The starting design is a 79-residue minibinder that lies against a Rid family hydrolase, pairing backbone to backbone with one of the target's strands and resting side chains on the neighbouring sheet. All structures and binding outcomes here are computed predictions, and none comes from an experiment.

Target sequence: MVGQLCKVIEFSCRGTTGFDYSTMQIDANIAAQAEQCFANIDTALRAGGASISDVVRVHYIVNDAALWPACWPVTQKWLGAVRPAATMFVAGLQDPRMKIEIEVTAYLGSK

Starting binder sequence: GELDMNSTVDENNNPVIESTDKGLILLEEDSYFYRDDDVTVEIMIFTFRNADDGSEWLVIVIIIRDGDEVPVEIYVYEL

Folding the sequences together gives this model.
């Protein structure tokens, strides 16, 4: 890094869905969608040279706030040790089968 | 039309953002995240369509985290 004002190296996994992209199938259960979202994120991070442990920010979009508590075991499993800055937004998604979408930002500048 | 956006915090002091209008569908999202030691700034730029009337909206959310304070600013524009 060049001083304290140098660029932060970040990777974002935008618009990650609960689809299994090998089959183009999506589970109706929001917790299963969240698990698939994180599996897809994990794959994308590794392809970019990062890992879940590098995640510093997570953003959730959930189409129904009442469904959010079902995701807590999944978010704890994947991010409970990492504890990134988290934000949740309630909004519909373009495919009505999608109940959750997850975006993460990973930071590699300290590696 | 009008679009009202609310920000609250959950039990872990994480921002929760929602509209009183339940018809919003996310069209596009961009985000920018900056971290310097103990301070983070997050800027999220959303485009929504209200499925009830077809209106489209730009929503900009700015979140600054500095210690325990998490001020949230929300700007809403009809397109």
């Amino acid at each position: 890094m060049v001083g304290q004002l140098c660029k932060v190296i970040e990777f974002s996994c935008r618009g990650t869905t609960g689809f299994d992209y090998s089959t183009m199938q999506i589970d109706a259960n929001i917790a299963a969608q969240a698990e698939q979202c994180f599996a897809n994120i994990d794959t994308a991070l590794r392809a970019g040279g990062a890992s879940i442990s590098d995640v510093v920010r997570v953003h959730y979009i959930v189409n129904d706030a009442a469904l959010w508590p079902a995701c807590w075991p999944v978010t704890q499993k994947w991010l409970g040790a990492v504890r990134p800055a988290a934000t949740m937004f309630v909004a519909g998604l373009q495919d009505p089968r999608m109940k959750i979408e997850i975006e993460v930002t990973a930071y590699l500048g300290s590696k | 039309g009008e679009l009202d956006m609310n920000s609250t915090v959950d039990e872990n002091n994480n921002p929760v953002i929602e509209s009183t209008d339940k018809g919003l569908i996310l069209l596009e999202e961009d985000s920018y995240f900056y971290r310097d030691d103990d301070v983070t700034v997050e800027i999220m730029i959303f485009t929504f369509r209200n499925a009830d009337d077809g209106s489209e909206w730009l929503v900009i959310v700015i979140i600054i985290r500095d210690g325990d304070e998490v001020p949230v600013e929300i700007y809403v524009y009809e397109l």

Binder P15, I17, L24 and L26 make the backbone hydrogen bonds to target M88, V90 and G92. Binder F46 and F48 sit against target F89, while binder E42 forms a salt bridge with target R57. This design is the first lead, and each mutant is built on and compared with the current lead.

Binder L24 bonds through its backbone to target G92. With L to M at position 24, is predicted binding stronger or weaker? Weaker. The backbone bond survives and binder V61 reaches target F89, but binder M5, L26 and F33 lose packing contacts. The cost may come from these indirect changes.

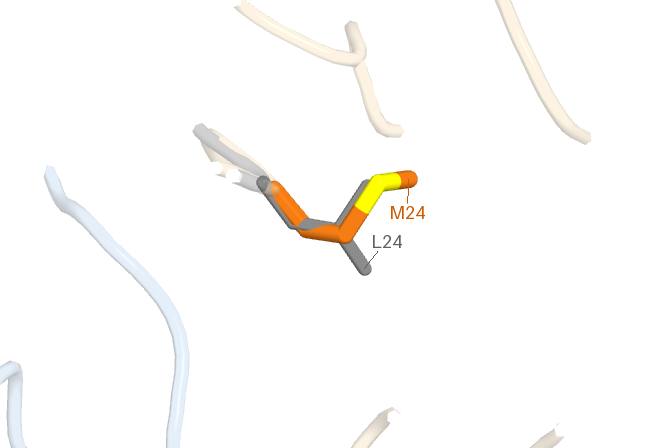
L to M at position 24, with the old side chain gray and the new one orange; target residues, blue in close-ups, are too distant to appear here. Here and below, any dashes link polar atoms that lie close in one sampled model; only those that persist from model to model count as bonds in the text.

Binder N12 has no stable contact, P15 pairs with target M88, and binder F46 touches target H59 and F89. Is the binder predicted to attach better with N to F at position 12, P to V at position 15 and F to L at position 46? Yes, and this mutant becomes the current lead.

Binder F12 now lies against target helix residues W72 and Q76. Binder V15 adds a backbone bond to target A86 and touches target T87, while binder L46 keeps only target F89. Valine supplies the backbone NH that proline lacks, which plausibly extends the strand pairing, though no single substitution can take the credit.

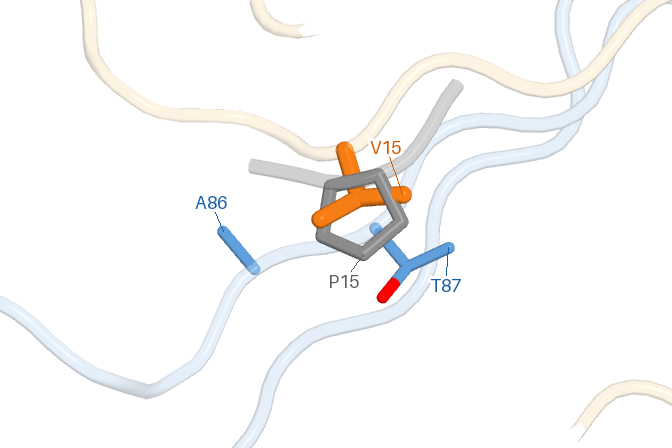
P to V at position 15, with target A86 and T87.

Binder D30 and R35 graze target R14 and V56 respectively, and binder E42 bonds to target R57 and T87. Would D to A at position 30, R to Y at position 35 and E to L at position 42 change predicted binding? Yes, it weakens. Binder Y35 settles on target V56, but binder A30 holds nothing, and L42 touches target R57 without the salt bridge or the bond to target T87. Binder R65 also loses its bond to that threonine, so a broken polar network is a likely contributor.

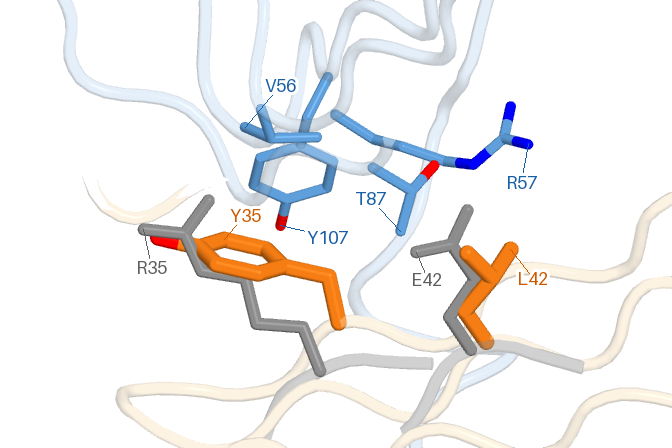
E to L at position 42 and R to Y at position 35, with target V56, R57, T87 and Y107.

Binder F48 rests on target F89 and A91. Which word fits modelled binding after F to L at position 48: stronger or weaker? Stronger, and the substitution is carried into the current lead. Leucine keeps only target F89. Elsewhere, binder N14 gains target W68, while binder E29 loses its salt bridge to target R57 and its packing against target H59. The smaller side chain may let the binder seat more comfortably, but the contacts offer no clear explanation.

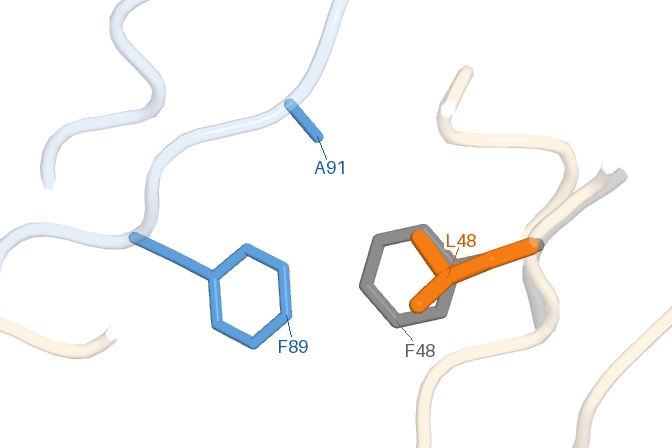
F to L at position 48, with target F89 and A91.

Binder L27 hydrogen-bonds through its backbone to target Q94. Is attachment expected to improve after L to I at position 27? No, it is about as before, and the lead stands. The bond persists, probably because it does not depend on where the side chain branches.

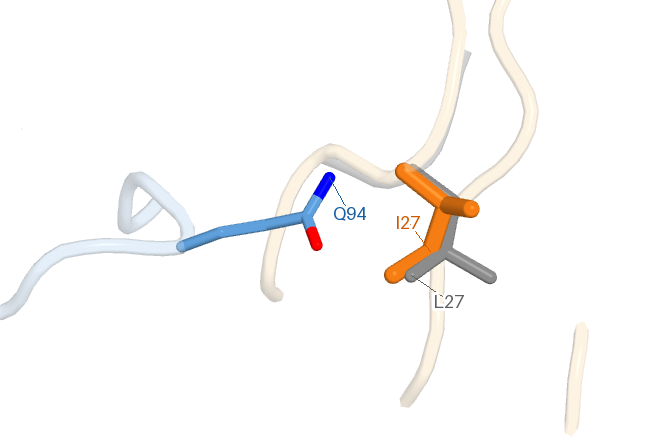
L to I at position 27, with target Q94.

Binder D10 hydrogen-bonds to target W68 and leans on target W72. Would D to F at position 10 make any difference to computed binding? Yes, it is far weaker, and the binder can no longer be placed reliably. A phenyl ring cannot replace aspartate's hydrogen bond and may crowd the tryptophans.

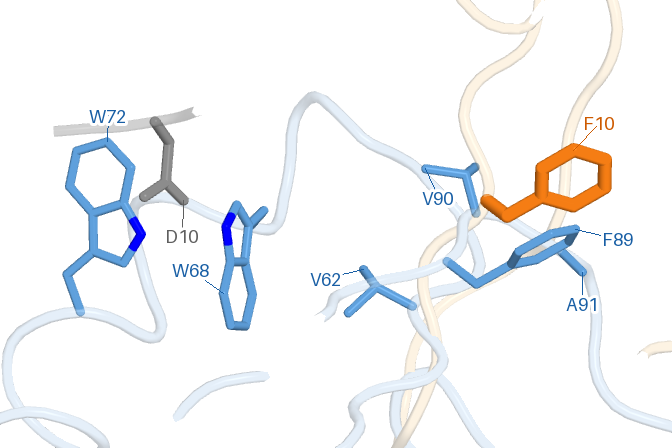
D to F at position 10, laid onto the earlier pose, with target residues including W68 and W72.

Binder I25 touches target Q94. Is predicted binding stronger or weaker with I to L at position 25? Neither; it is about equal, so isoleucine stays. Leucine meets target G92 and L93 instead, apparently an even trade.

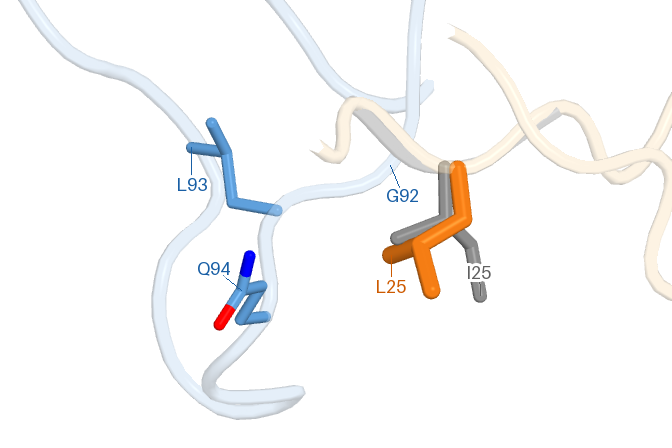
I to L at position 25, with target G92, L93 and Q94.

Binder F12 covers target W72 and Q76, binder L24 pairs with target G92, and binder L46 touches target F89. Does the modelled binder attach better with F to V at position 12, L to Q at position 24 and L to A at position 46? No, far less well. The binder shifts, and although its Q24 keeps the backbone bond, V12 and A46 find no lasting partners. Binder D10 and N14 also lose packing against the target's tryptophans. Shrinking two hydrophobic side chains probably removes support from both the helix and the sheet.

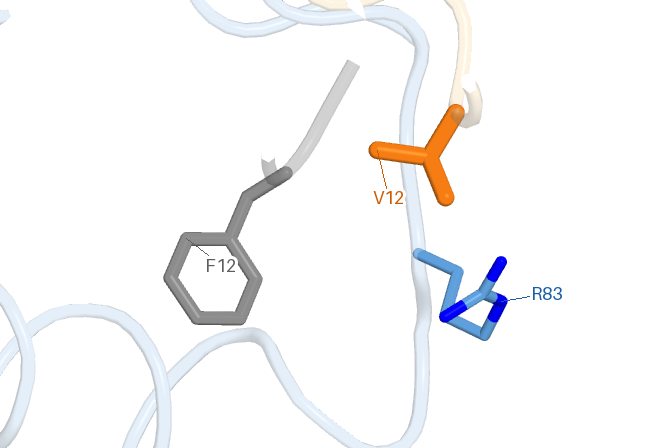
F to V at position 12, with the old binder laid onto the new pose and target R83 drawn.

Binder V15 pairs with target A86 and M88 and sits against target T87. Would V to H at position 15 alter predicted binding? Yes, it becomes far weaker. Histidine keeps the backbone bonds but loses target T87, and binder D10, F12 and N14 lose packing against target W72, Q76 and W68 respectively. Valine, which favors strands, may hold this whole segment in place.

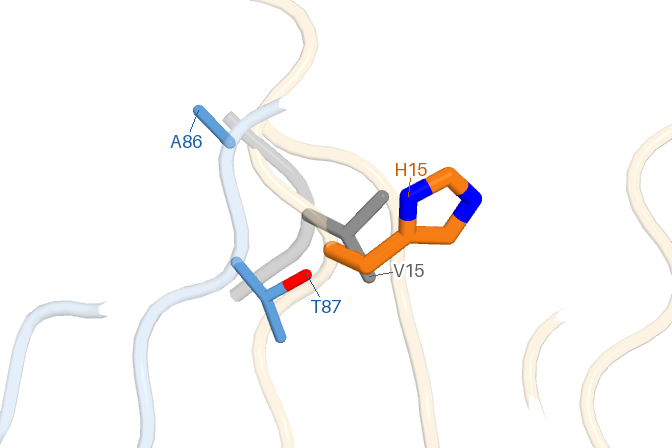
V to H at position 15, with target A86 and T87.

Starting from that same valine and its contacts, does V to N at position 15 make computed binding stronger or weaker? Weaker. Asparagine keeps the backbone bonds and target T87, yet the same helix contacts disappear. Touching the threonine may soften the loss, but valine's shape seems to matter as well.

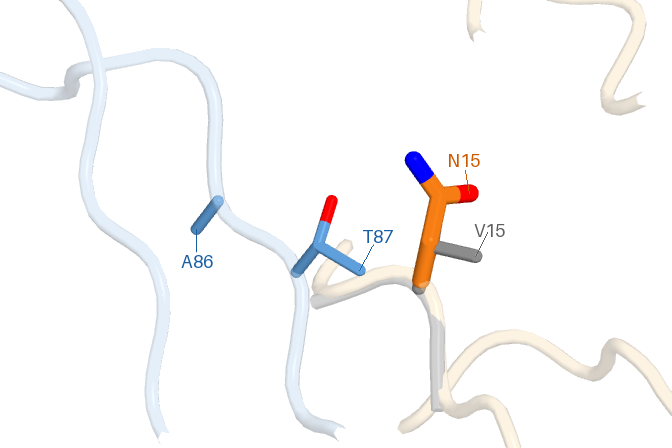
V to N at position 15, with target A86 and T87.

Binder L24 pairs with target G92, binder E42 bonds to target R57 and T87, and binder S55 has no regular partner. Is better attachment predicted with L to M at position 24, E to D at position 42 and S to T at position 55? No, about the same, and none is kept. Binder M24 retains its backbone bond and T55 stays uninvolved. Binder D42 preserves the salt bridge and bonds to target H59 in place of T87, while binder E29 loses its own bond to that histidine. Keeping the charge may be what matters, though since M24 alone is unfavorable, opposing effects could be cancelling.

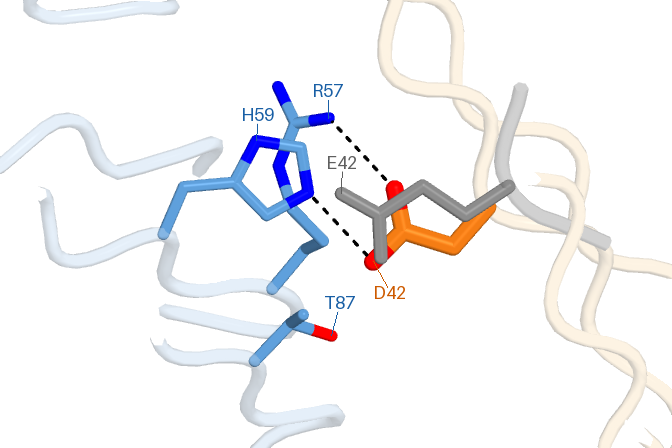
E to D at position 42, with target R57, H59 and T87.

Binder E11 touches target W72, binder N14 touches target W68 and A86, and binder S31 hydrogen-bonds to target R57. Would E to Q at position 11, N to K at position 14 and S to R at position 31 change expected binding? Yes, it is far weaker. No trustworthy arrangement emerges, so new contacts are unknown. Repulsion between the new arginine and target R57 is one possible cause, and a poor fit for lysine is another.

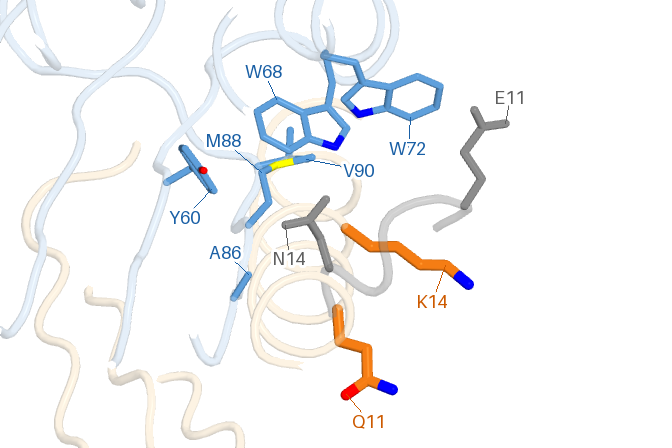
N to K at position 14 and E to Q at position 11, laid onto the earlier pose, with target residues including W68, W72 and A86.

Binder L26 rests on target I61 and bonds through its backbone to target G92 and Q94. Is modelled binding stronger or weaker after L to E at position 26? Neither, and the lead is unchanged. Glutamate keeps target I61 and G92, loses the bond to target Q94 and approaches the like charge of target E101. New packing by binder I25 and E29 may offset those costs.

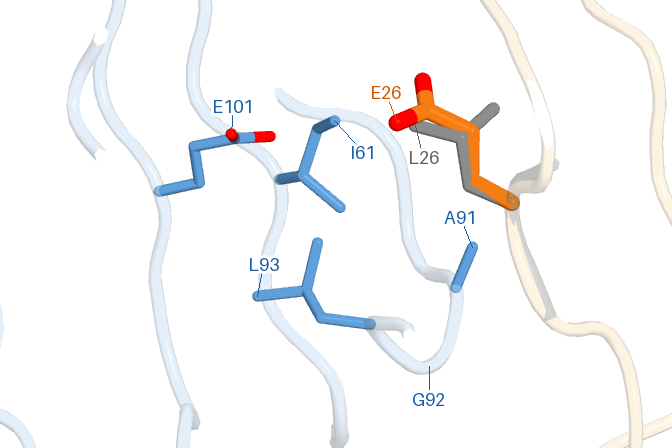
L to E at position 26, with target residues including I61, G92 and E101.

Binder N14 lies against target W68 and A86. Does N to M at position 14 improve predicted attachment? No, it is about as before, so asparagine stays. Methionine additionally reaches target Y60, T87 and M88, but binder D10 and E11 lose their hold on the target's tryptophans. The gains and losses appear to balance.

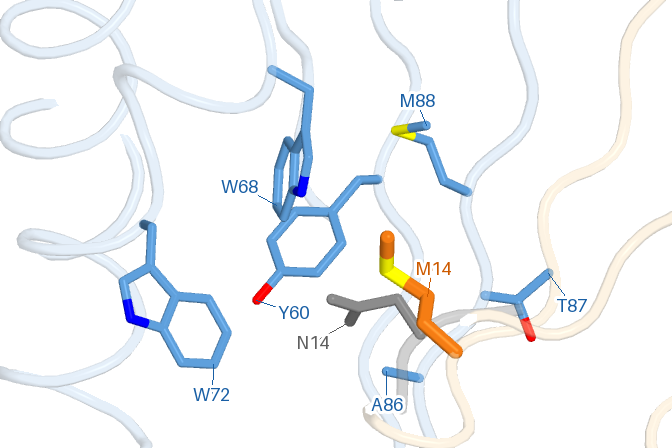
N to M at position 14, with target Y60, W68, W72, A86, T87 and M88.

Binder M5 touches target F89, binder D10 engages target W68 and W72, and binder I63 touches target T87. Would M to E at position 5, D to P at position 10 and I to N at position 63 affect computed binding? Yes, it is far weaker, with no dependable placement on the target. Two hydrophobic side chains turn polar and a proline enters a strand, so either the interface or the fold could be suffering.

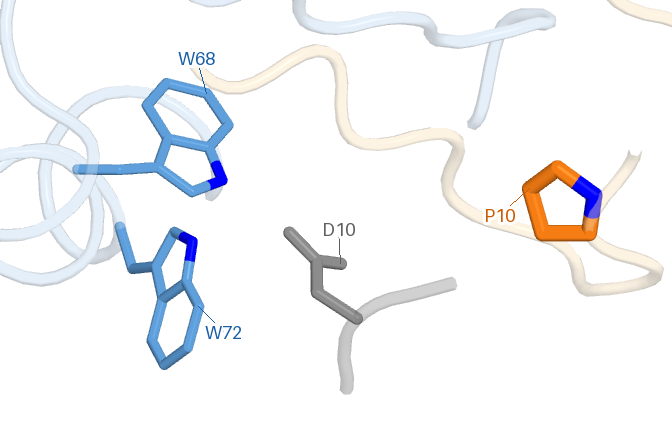
D to P at position 10, laid onto the earlier pose, with target W68 and W72.

Binder E11 touches target W72, binder E29 bonds to target R14 and H59 near the like-charged target E103, and binder F33 covers target V56, R57 and A85. With E to D at position 11, E to S at position 29 and F to V at position 33, is predicted binding stronger or weaker? Weaker. Binder D11 only brushes the tryptophan, S29 loses its contacts, and V33 meets target T105 instead of the former patch. All three side chains are shorter, so lost reach is a plausible cause.

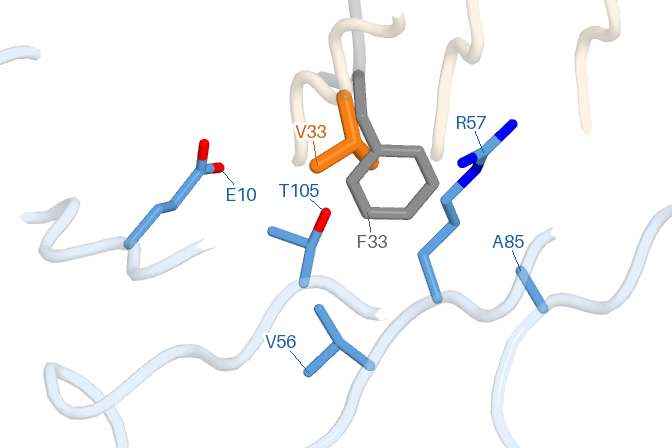
F to V at position 33, with target E10, V56, R57, A85 and T105.

Binder L27 offers its backbone to target Q94. Is the binder expected to attach better after L to G at position 27? No, about as before, and leucine stays. Glycine makes no lasting contact, which suggests that this position contributes little.

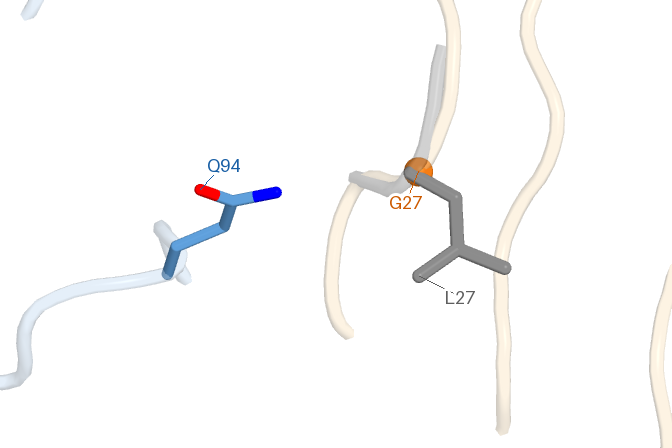
L to G at position 27, with target Q94.

The best design overall carries N to F at position 12, P to V at position 15, and F to L at positions 46 and 48. It is predicted to bind far better than the start, with a confidently modelled interface.

Final binder sequence: GELDMNSTVDEFNNVVIESTDKGLILLEEDSYFYRDDDVTVEIMILTLRNADDGSEWLVIVIIIRDGDEVPVEIYVYEL

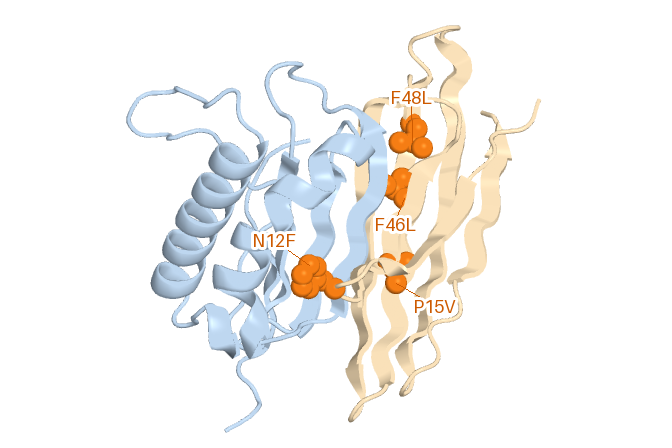
The whole final complex, with the target pale blue, the binder pale orange and side chains that differ from the start as orange spheres.

The predictions favor a binder that pairs its backbone along target A86 to G92 through positions 15, 17, 24 and 26, with valine preferred to histidine or asparagine at 15. Target F89 suits medium-sized hydrophobic partners: leucine beats phenylalanine at binder position 48 and also serves at 46. Against target W68, W72 and Q76, the favored arrangement has a small hydrogen-bond acceptor at binder position 10 and an aromatic ring at 12. Around target R57, it has an acid at binder position 42, a small polar residue at 31 and an aromatic ring at 33. The preferences at 12, 31, 33, 42 and 46 are less certain because they rest on combined substitutions.

Binder positions 14, 25, 26 and 27 tolerate the single substitutions tried, without predicted gain. The predictions disfavor a bulky ring at 10 and methionine alone at 24, along with combinations that shrink hydrophobic contacts or make them polar, remove the salt bridge, or bring positive charge toward target R57.